Redesigning a nanobody against isopentenyl-diphosphate Delta-isomerase, one step at a time

The target is isopentenyl-diphosphate Delta-isomerase from Pseudomonadota, an enzyme that interconverts two five-carbon building blocks of isoprenoids. The site poses a mixed chemical problem. A loop carries two prolines, P129 and P131, interleaved with two acids, D130 and E132. Beside it runs a strand, D135 to W139, with an exposed backbone edge and large side chains such as Y137 and R138. Another basic residue, R47, lies nearby. A binder must therefore cover greasy surface, satisfy polar groups and respect charge, all within a small area.

Target sequence: MSERLITAIDERGDVYPVGKLEAHRRALPHLAISVFVFRGGQTLLQRRAPGKYHSPGQWANACCSHPDWQEAIATCAARRLREEMGLELPLTPAAVMDYRAEVGGGLVENERVHFFAADWPTPAPTVAPDPEEVDAYRWVDVTTLREEVAMNPDAFTPWLRIYLARAGETGIERLRASV

The starting binder is a nanobody, which reaches the target through three loops, CDR1, CDR2 and CDR3. Its residues are numbered sequentially along the chain.

Starting binder sequence: EVQLQASGGGLVQAGGSLRLSCAASGRTLSRYIVAWFRQAPGKEREFVTAINSSGGYTSYTDSVKGRFTISRDNAKNTVYLEMNSLKPEDTAVYYCATQDKNSRYFSFRDPEGYYWGQGTQVTVSS

Here is the predicted structure of the unmutated complex.
């Protein structure tokens, strides 16, 4: 099978195509998107399907992915949310954050992440996960999510843990710990 | 109000075939995940198979892979389970279930998060 090309970033800040596995194996900086969906004080989580290459069976936010080469960031966010969760929602761009994390199997995420937020609409749609990508979903209060991550971090993807720990850098106020 | 009715059960010899139907009223199933579960006497309900809203993705428990096929007919608002090469171990009440959109939690293989219909008895004799 051909490897999908994603968007890597060189030392000068210029973009170039690279194979997805190669980027993660070599820890090459690359573009990513991350979508949080909110319903009041709740956010939507997905559990990664057991067949996923890295972080299988771990809980993540609604959608995280990599733009294909030459794909616009906002286009990727909308496309992948639809593909993984069956949702077509207006997405509000938020901040951009760089992070690096080991994700198992000798692979590294070294990402420039563009964050997006979405509000749960009225009338409510139905979450329609693709079982090849997502085997479960749940709504959780953000406060409760922070407690769950603190008590059982291994149940959550490395990137969700990072996003919550660095919530102020995401540009999504609803993720901040505020009681 | 959503109502699901499983039908098509009965007594069949080992090696035989049956086709179960799950018809719905009060909900258009084409927008929802539908699953079959079964419950043998003295056991908990177990996952058999599920089909997503598009019909392009299916999942099966290992013991029925290659023998059972789930499909949907959106024009009839009906989901089917084709059961071939039936074994005595397949004897159970078979339930169809659909995604409960109001639940805070859903998993394809977990009975929690589904809305349930009435079951149909399948008995496979040796």
């Amino acid at each position: 099978m051909s490897e999908r090309l994603i968007t890597a970033i060189d030392e000068r800040g210029d973009v170039y195509p690279v194979g997805k596995l190669e980027a993660h194996r070599r820890a090459l900086p690359h573009l990513a998107i991350s979508v949080f969906v909110f319903r009041g004080g709740q956010t939507l989580l997905q559990r990664r399907a057991p067949g996923k290459y890295h972080s299988p069976g771990q809980w993540a936010n609604a959608c995280c992915s990599h733009p294909d080469w030459q794909e616009a960031i906002a286009t990727c966010a909308a496309r992948r949310l639809r593909e993984e969760m069956g949702l077509e929602l207006p997405l509000t761009p938020a901040a951009v954050m760089d992070y690096r994390a080991e994700v198992g199997g000798g692979l590294v995420e070294n990402e420039r992440v563009h964050f997006f937020a979405a509000d749960w609409p009225t009338p409510a749609p139905t979450v329609a996960p693709d079982p090849e990508e997502v085997d479960a979903y749940r709504w959780v209060d953000v406060t409760t999510l922070r407690e769950e991550v603190a008590m059982n971090p291994d149940a959550f993807t490395p990137w969700l843990r990072i996003y919550l720990a660095r919530a102020g850098e995401t540009g999504i106020e609803r993720l901040r710990a505020s009681v | 109000e959503v109502q699901l009715q499983a039908s098509g059960g009965g007594l069949v010899q080992a090696g035989g075939s049956l086709r179960l139907s799950c018809a719905a009223s009060g909900r258009t199933l084409s927008r929802y995940i539908v699953a079959w579960f079964r419950q043998a006497p003295g056991k908990e309900r177990e996952f058999v198979t599920a089909i997503n809203s598009s019909g392009g993705y299916t999942s099966y428990t290992d013991s029925v892979k290659g023998r059972f096929t789930i499909s949907r007919d959106n024009a009839k608002n009906t989901v089917y389970l084709e059961m071939n090469s039936l074994k005595p171990e397949d004897t159970a009440v078979y339930y169809c279930a659909t995604q409960d959109k109001n639940s805070r939690y859903f998993s394809f293989r977990d009975p929690e998060g589904y809305y349930w219909g009435q079951g149909t008895q399948v008995t496979v004799s040796s």

In the starting model, CDR3 lies along the target strand, and F106 and F108 each pair backbone to backbone with it, at Y137 and D135. CDR1 and CDR2 sit over the proline-rich loop. All structures here are modelled, and the effect of each edit is inferred from how a structure prediction model rates the interface, not from any measurement. Each step modifies the baseline, meaning the best design so far.

Step 1. The edit is Y57S, in CDR2. In the baseline, Y57 lays its ring against the target's D130, P131 and E132. The edit is computed to be favorable, and the new design becomes the baseline. S57 now hydrogen-bonds to D130, while binder residue S59 gains contact with P131 and Y105 with W59. A small polar side chain probably suits this acidic patch better than a bulky ring.

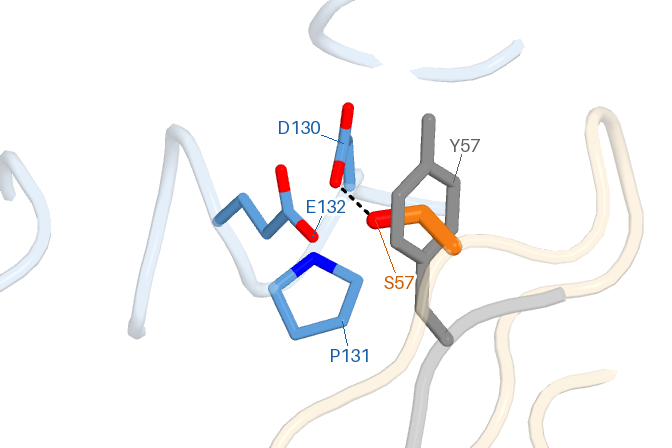
Close-up of Y57S, with the old side chain in gray, the new one in orange and target residues D130, P131 and E132 in blue. These views use one predicted model apiece and draw its polar contacts as dashes; the text follows the consensus of the predictions, so the two can differ.

Step 2. Two edits come together: R31K in CDR1 and Y105E in CDR3. R31 only grazes the target's T126, whereas Y105 packs against W59 and R138. Computed binding is essentially unchanged, so the baseline stays. K31 still makes only glancing contact, with T126 and A128. E105 keeps R138 but loses W59, and binder residue S107 loses its hydrogen bond to R47. Perhaps the attraction between E105's negative charge and R138's positive one offsets the lost contacts.

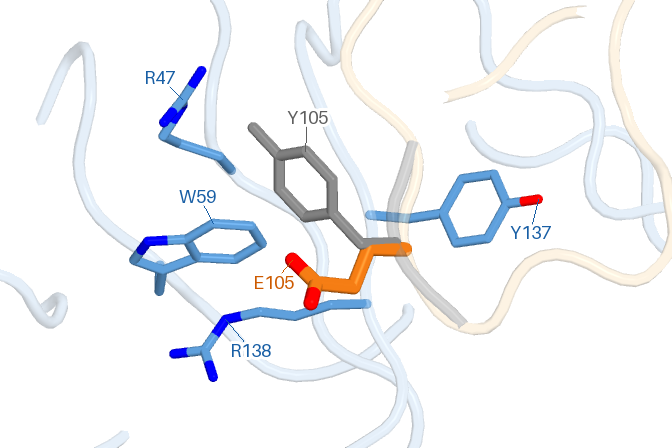
Close-up of Y105E, with target residues R47, W59, Y137 and R138.

Step 3. The edit is F106Y, in the middle of CDR3. F106 packs against P129 and Y137 of the target, and its backbone hydrogen-bonds to the backbone of Y137. The edit adds a single hydroxyl group to the ring. It is predicted to bind far more weakly, and the baseline stays. The model gives no reliable placement for Y106, so there are no new contacts to read. One plausible reason is that the added polar group is poorly tolerated in a largely greasy spot.

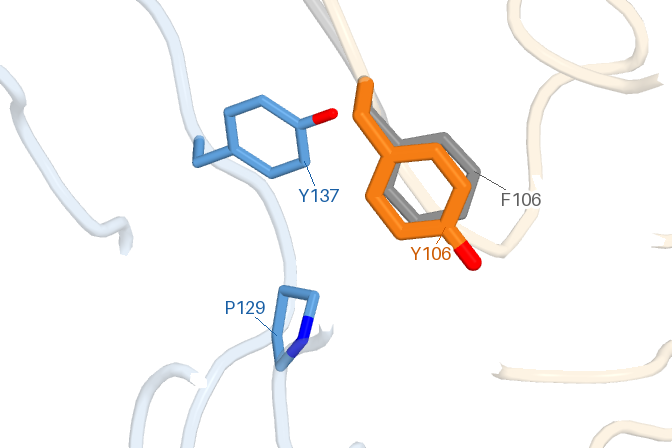
Close-up of F106Y, with target residues P129 and Y137.

Step 4. The edits are Y32R in CDR1 and Y105S in CDR3. Y32 packs against the target's T126, and Y105 against W59 and R138. Computed binding goes down, and the baseline is kept. R32 holds no lasting contact, and S105 touches R138 but not W59. New polar contacts do appear, from S57 to the backbone of E132 and from R104 to Q42, but they evidently do not compensate. Losing two aromatic side chains is a likely cause, though the pair cannot be separated.

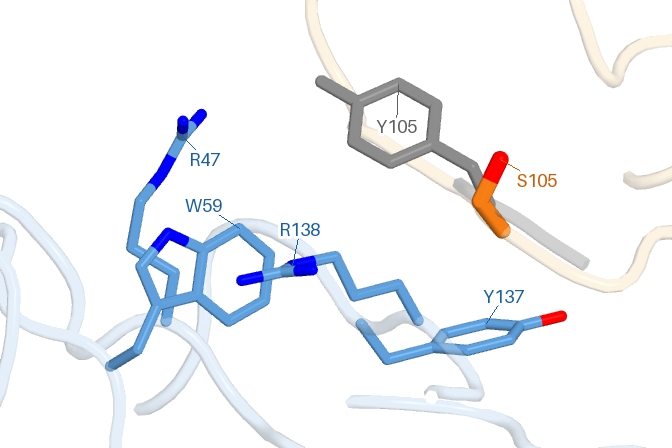
Close-up of Y105S, with target residues R47, W59, Y137 and R138.

Step 5. The edits are I33F in CDR1 and S107D in CDR3. I33 packs against the target's A128 and P129. S107 hydrogen-bonds through its side chain to R47 and to the backbone of D135. Together the edits are computed to be strongly unfavorable, and the baseline stands. F33 shifts to P129 and P131. D107 forms a salt bridge with R47 but gives up the bond at D135, and F108 loses P129. Placing a negative charge near D135 may cost more than the salt bridge returns, although I33F could share the blame.

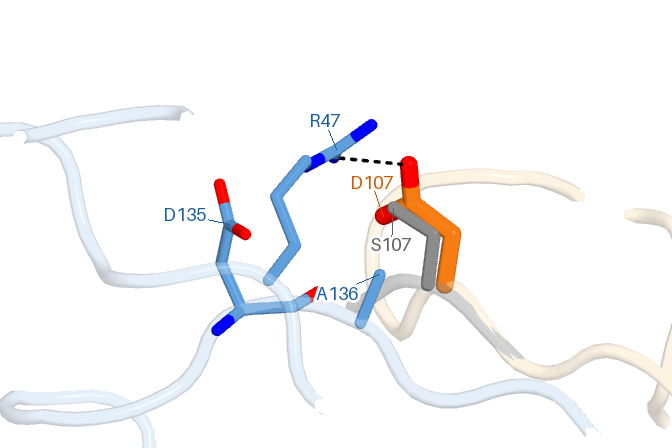
Close-up of S107D, with target residues R47, D135 and A136.

Step 6. The edits are S59T in CDR2 and Q99I in CDR3. S59 rests on the target's P131. Q99 hydrogen-bonds through its side chain to Y137 and to the backbone of V127. The pair is predicted to bind more tightly, and both edits carry forward into a new baseline. T59 keeps its contact with P131, while I99 exchanges the hydrogen bonds for packing against T126, P129 and Y137. S57 also gains a hydrogen bond to the backbone of E132, and N52 loses P131. A greasy side chain may simply match these neighbors better than glutamine, but the two edits are not tested apart.

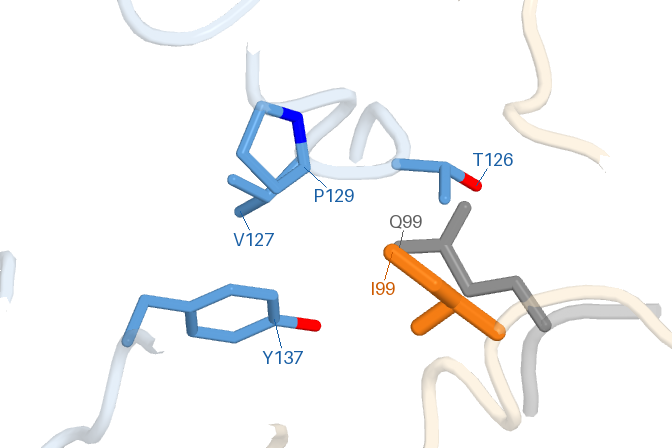
Close-up of Q99I, with target residues T126, V127, P129 and Y137.

Step 7. The edits are S57M in CDR2 and F108Y in CDR3. S57 hydrogen-bonds to D130 and to the backbone of E132, and it also touches P131. F108 packs among P129, D130, P131 and D135, and its backbone pairs with that of D135. This combination is computed to be unfavorable, so the baseline does not move. M57 makes only packing contacts, with D130 and P131. Y108 keeps the backbone pairing and adds a side-chain hydrogen bond to the backbone of P129, but I33 loses both its target contacts. Methionine cannot replace serine's hydrogen bonds to the acidic stretch, which may contribute; the share due to F108Y is unknown.

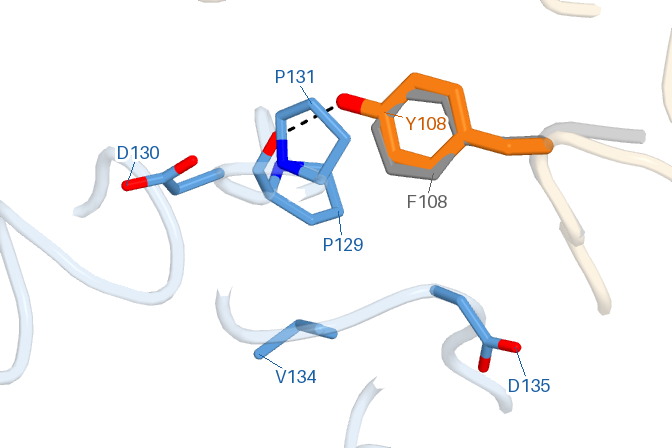
Close-up of F108Y, with target residues P129, D130, P131, V134 and D135.

Step 8. The edit is F108L, alone. F108 is the same proline-contacting ring described in step 7. Predicted binding falls sharply, and the baseline remains. L108 retains P131, D135 and the backbone hydrogen bond, but it no longer reaches P129 or D130, and I99 loses Y137. Leucine is smaller and lacks a flat aromatic face, so it probably covers the prolines less well.

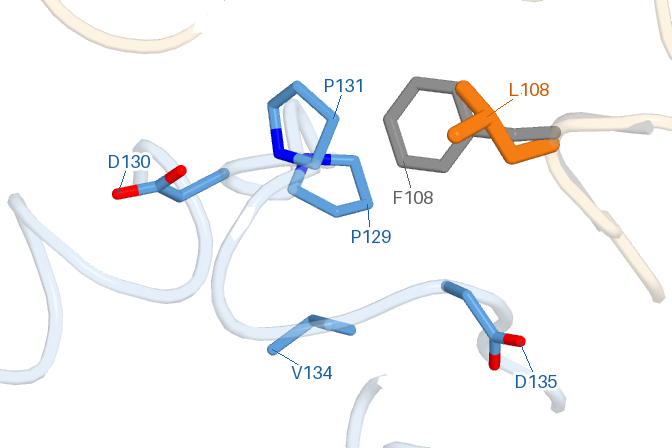
Close-up of F108L, with target residues P129, D130, P131, V134 and D135.

Step 9. The edit is S107Y, in CDR3. In this baseline S107 hydrogen-bonds to the target's R47. The change is predicted to weaken binding greatly, and the baseline is retained. Y107 has no trustworthy position in the model, so its contacts cannot be described. The likeliest explanation is size, since a large ring replaces a very small side chain.

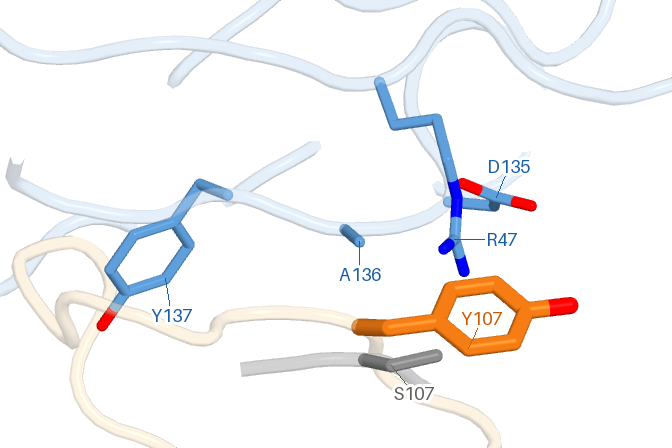
S107Y laid onto the earlier design's pose, with target residues R47, D135, A136 and Y137.

Step 10. The edits are R104P and F106Y, both in CDR3. R104 forms a backbone-to-backbone hydrogen bond with the target's W139, and F106 does the same with Y137 while packing against P129 and Y137. Computed binding drops a long way, and the baseline holds. Neither new residue is placed reliably. Proline's rigid ring may disturb the backbone pairing, but F106Y already looked strongly unfavorable alone in step 3, so this step says little about R104P itself.

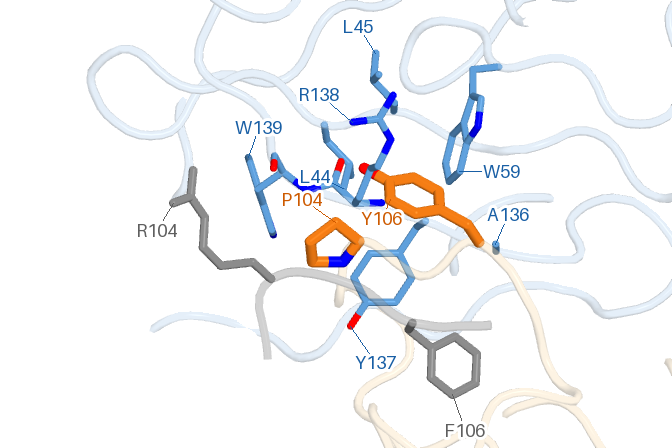
R104P and F106Y laid onto the earlier design's pose, with target residues L44, L45, W59, A136, Y137, R138 and W139.

Step 11. The edit is G56H, in CDR2. G56 sits at the fringe of the interface, just brushing the target's E132. The edit makes no real difference to computed binding, and the baseline stays. H56 brushes E132 in the same way, so the larger side chain apparently finds little to hold.

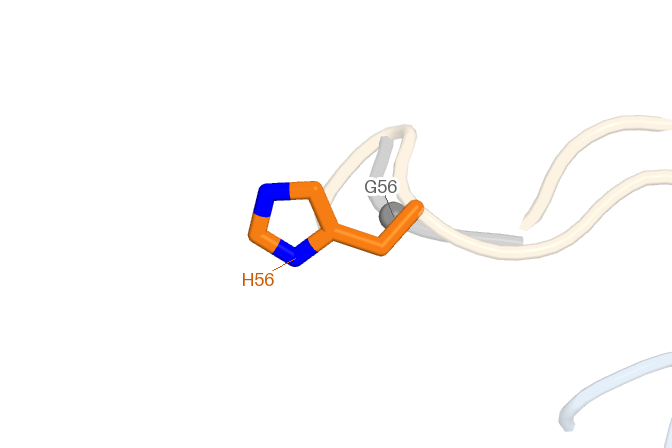
Close-up of G56H, with no target residue near enough to be drawn.

Step 12. The edit is R31S, in CDR1. R31 makes only marginal contact with the target's A128. Predicted binding is about level with the baseline, which is kept. S31 has the same marginal contact. Removing a long charged side chain matters little here, presumably because it was doing little.

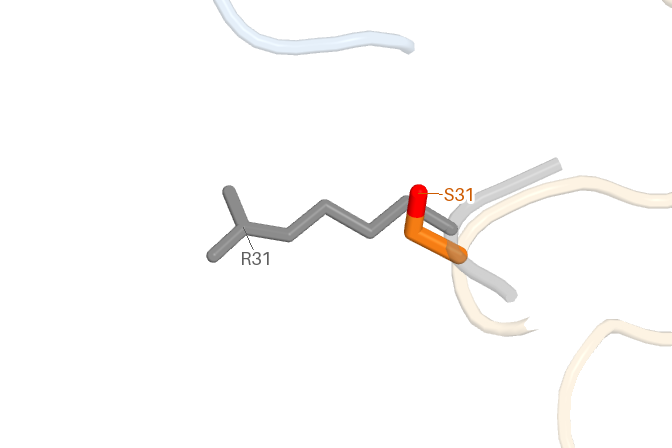
Close-up of R31S, with no target residue near enough to be drawn.

Step 13. The edit is F106M, at the CDR3 position seen in steps 3 and 10. F106 still packs against P129 and Y137 and pairs with the backbone of Y137. The edit is computed to be highly unfavorable, and the baseline stays. M106 cannot be placed with confidence. Methionine is greasy but not aromatic, which suggests that greasiness alone is not enough at this position.

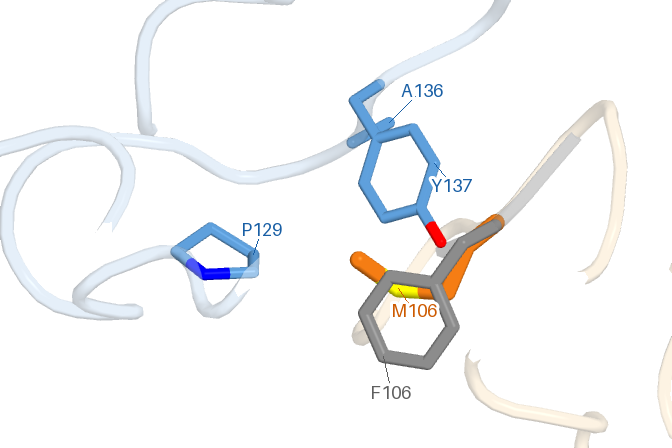
Close-up of F106M, with target residues P129, A136 and Y137.

Step 14. The edit is G55S, in CDR2. G55 has no lasting contact with the target. Computed binding goes up, and this design becomes the baseline. S55 makes no lasting contact either, so the gain is not explained directly. Nearby, N52 acquires side-chain hydrogen bonds to the backbones of A128 and P129, while S57 loses the backbone of E132, I99 loses P129 and F108 loses D130. Serine is less flexible than glycine, so it may steady the loop, but that is tentative.

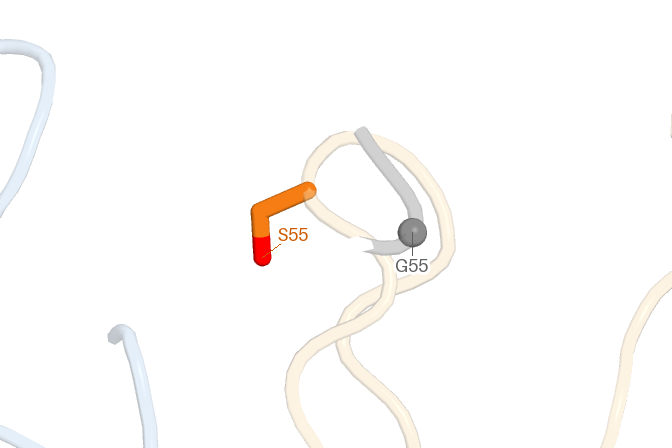
Close-up of G55S, with no target residue near enough to be drawn.

Step 15. The edit is F106Y once more, now on the newer baseline. F106 has the same contacts as before, with P129 and Y137. Again binding is predicted to be much weaker, and the baseline is unchanged. Y106 has no dependable placement. The repeat agrees with step 3, and an unwelcome hydroxyl remains the simplest inference.

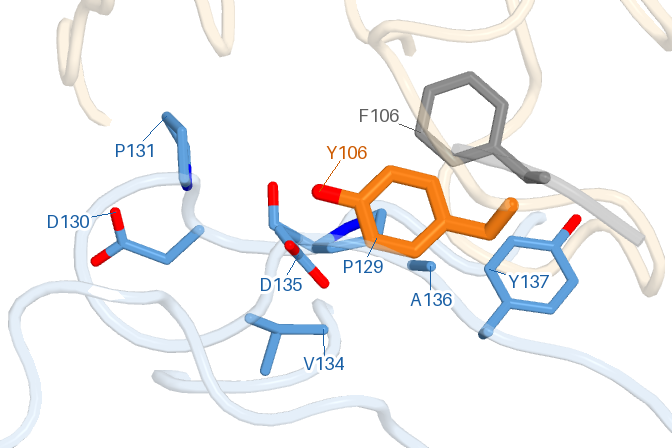
F106Y laid onto the earlier design's pose, with target residues P129, D130, P131, V134, D135, A136 and Y137.

The best design overall is the one from step 14, which carries Y57S, S59T, Q99I and G55S. It is predicted to bind far more tightly than the starting design.

Final binder sequence: EVQLQASGGGLVQAGGSLRLSCAASGRTLSRYIVAWFRQAPGKEREFVTAINSSSGSTTYTDSVKGRFTISRDNAKNTVYLEMNSLKPEDTAVYYCATIDKNSRYFSFRDPEGYYWGQGTQVTVSS

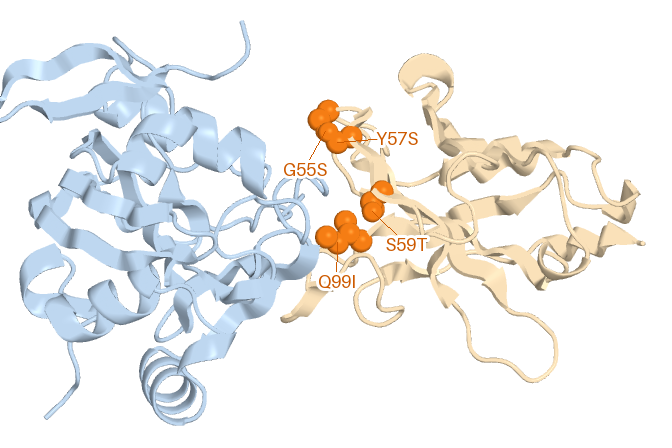
The whole final complex, with the target in pale blue, the binder in pale orange and the side chains that differ from the start as orange spheres.

What does this target want from a binder? The predictions favor a CDR3 that pairs with the strand through its backbone at R104, F106 and F108, meeting W139, Y137 and D135. Position 106 should stay phenylalanine, since both tyrosine and methionine are computed to be strongly unfavorable. Position 108 also favors phenylalanine: leucine looks much worse, while tyrosine was tried only alongside S57M. Position 107 appears to want a small, uncharged side chain; tyrosine fails there in the model, and aspartate does so in company with I33F. At 99, a greasy side chain facing Y137 looks better than glutamine, although S59T arrived in the same step.

In CDR2, a small polar residue at 57 suits the acids around P131 better than tyrosine and probably better than methionine. Serine at 55 helps for reasons the contacts do not settle. Positions 31 and 56 sit at the edge and appear tolerant, so they offer little to gain. The main things to avoid are altering the F106 ring, shrinking F108 and putting bulk at 107.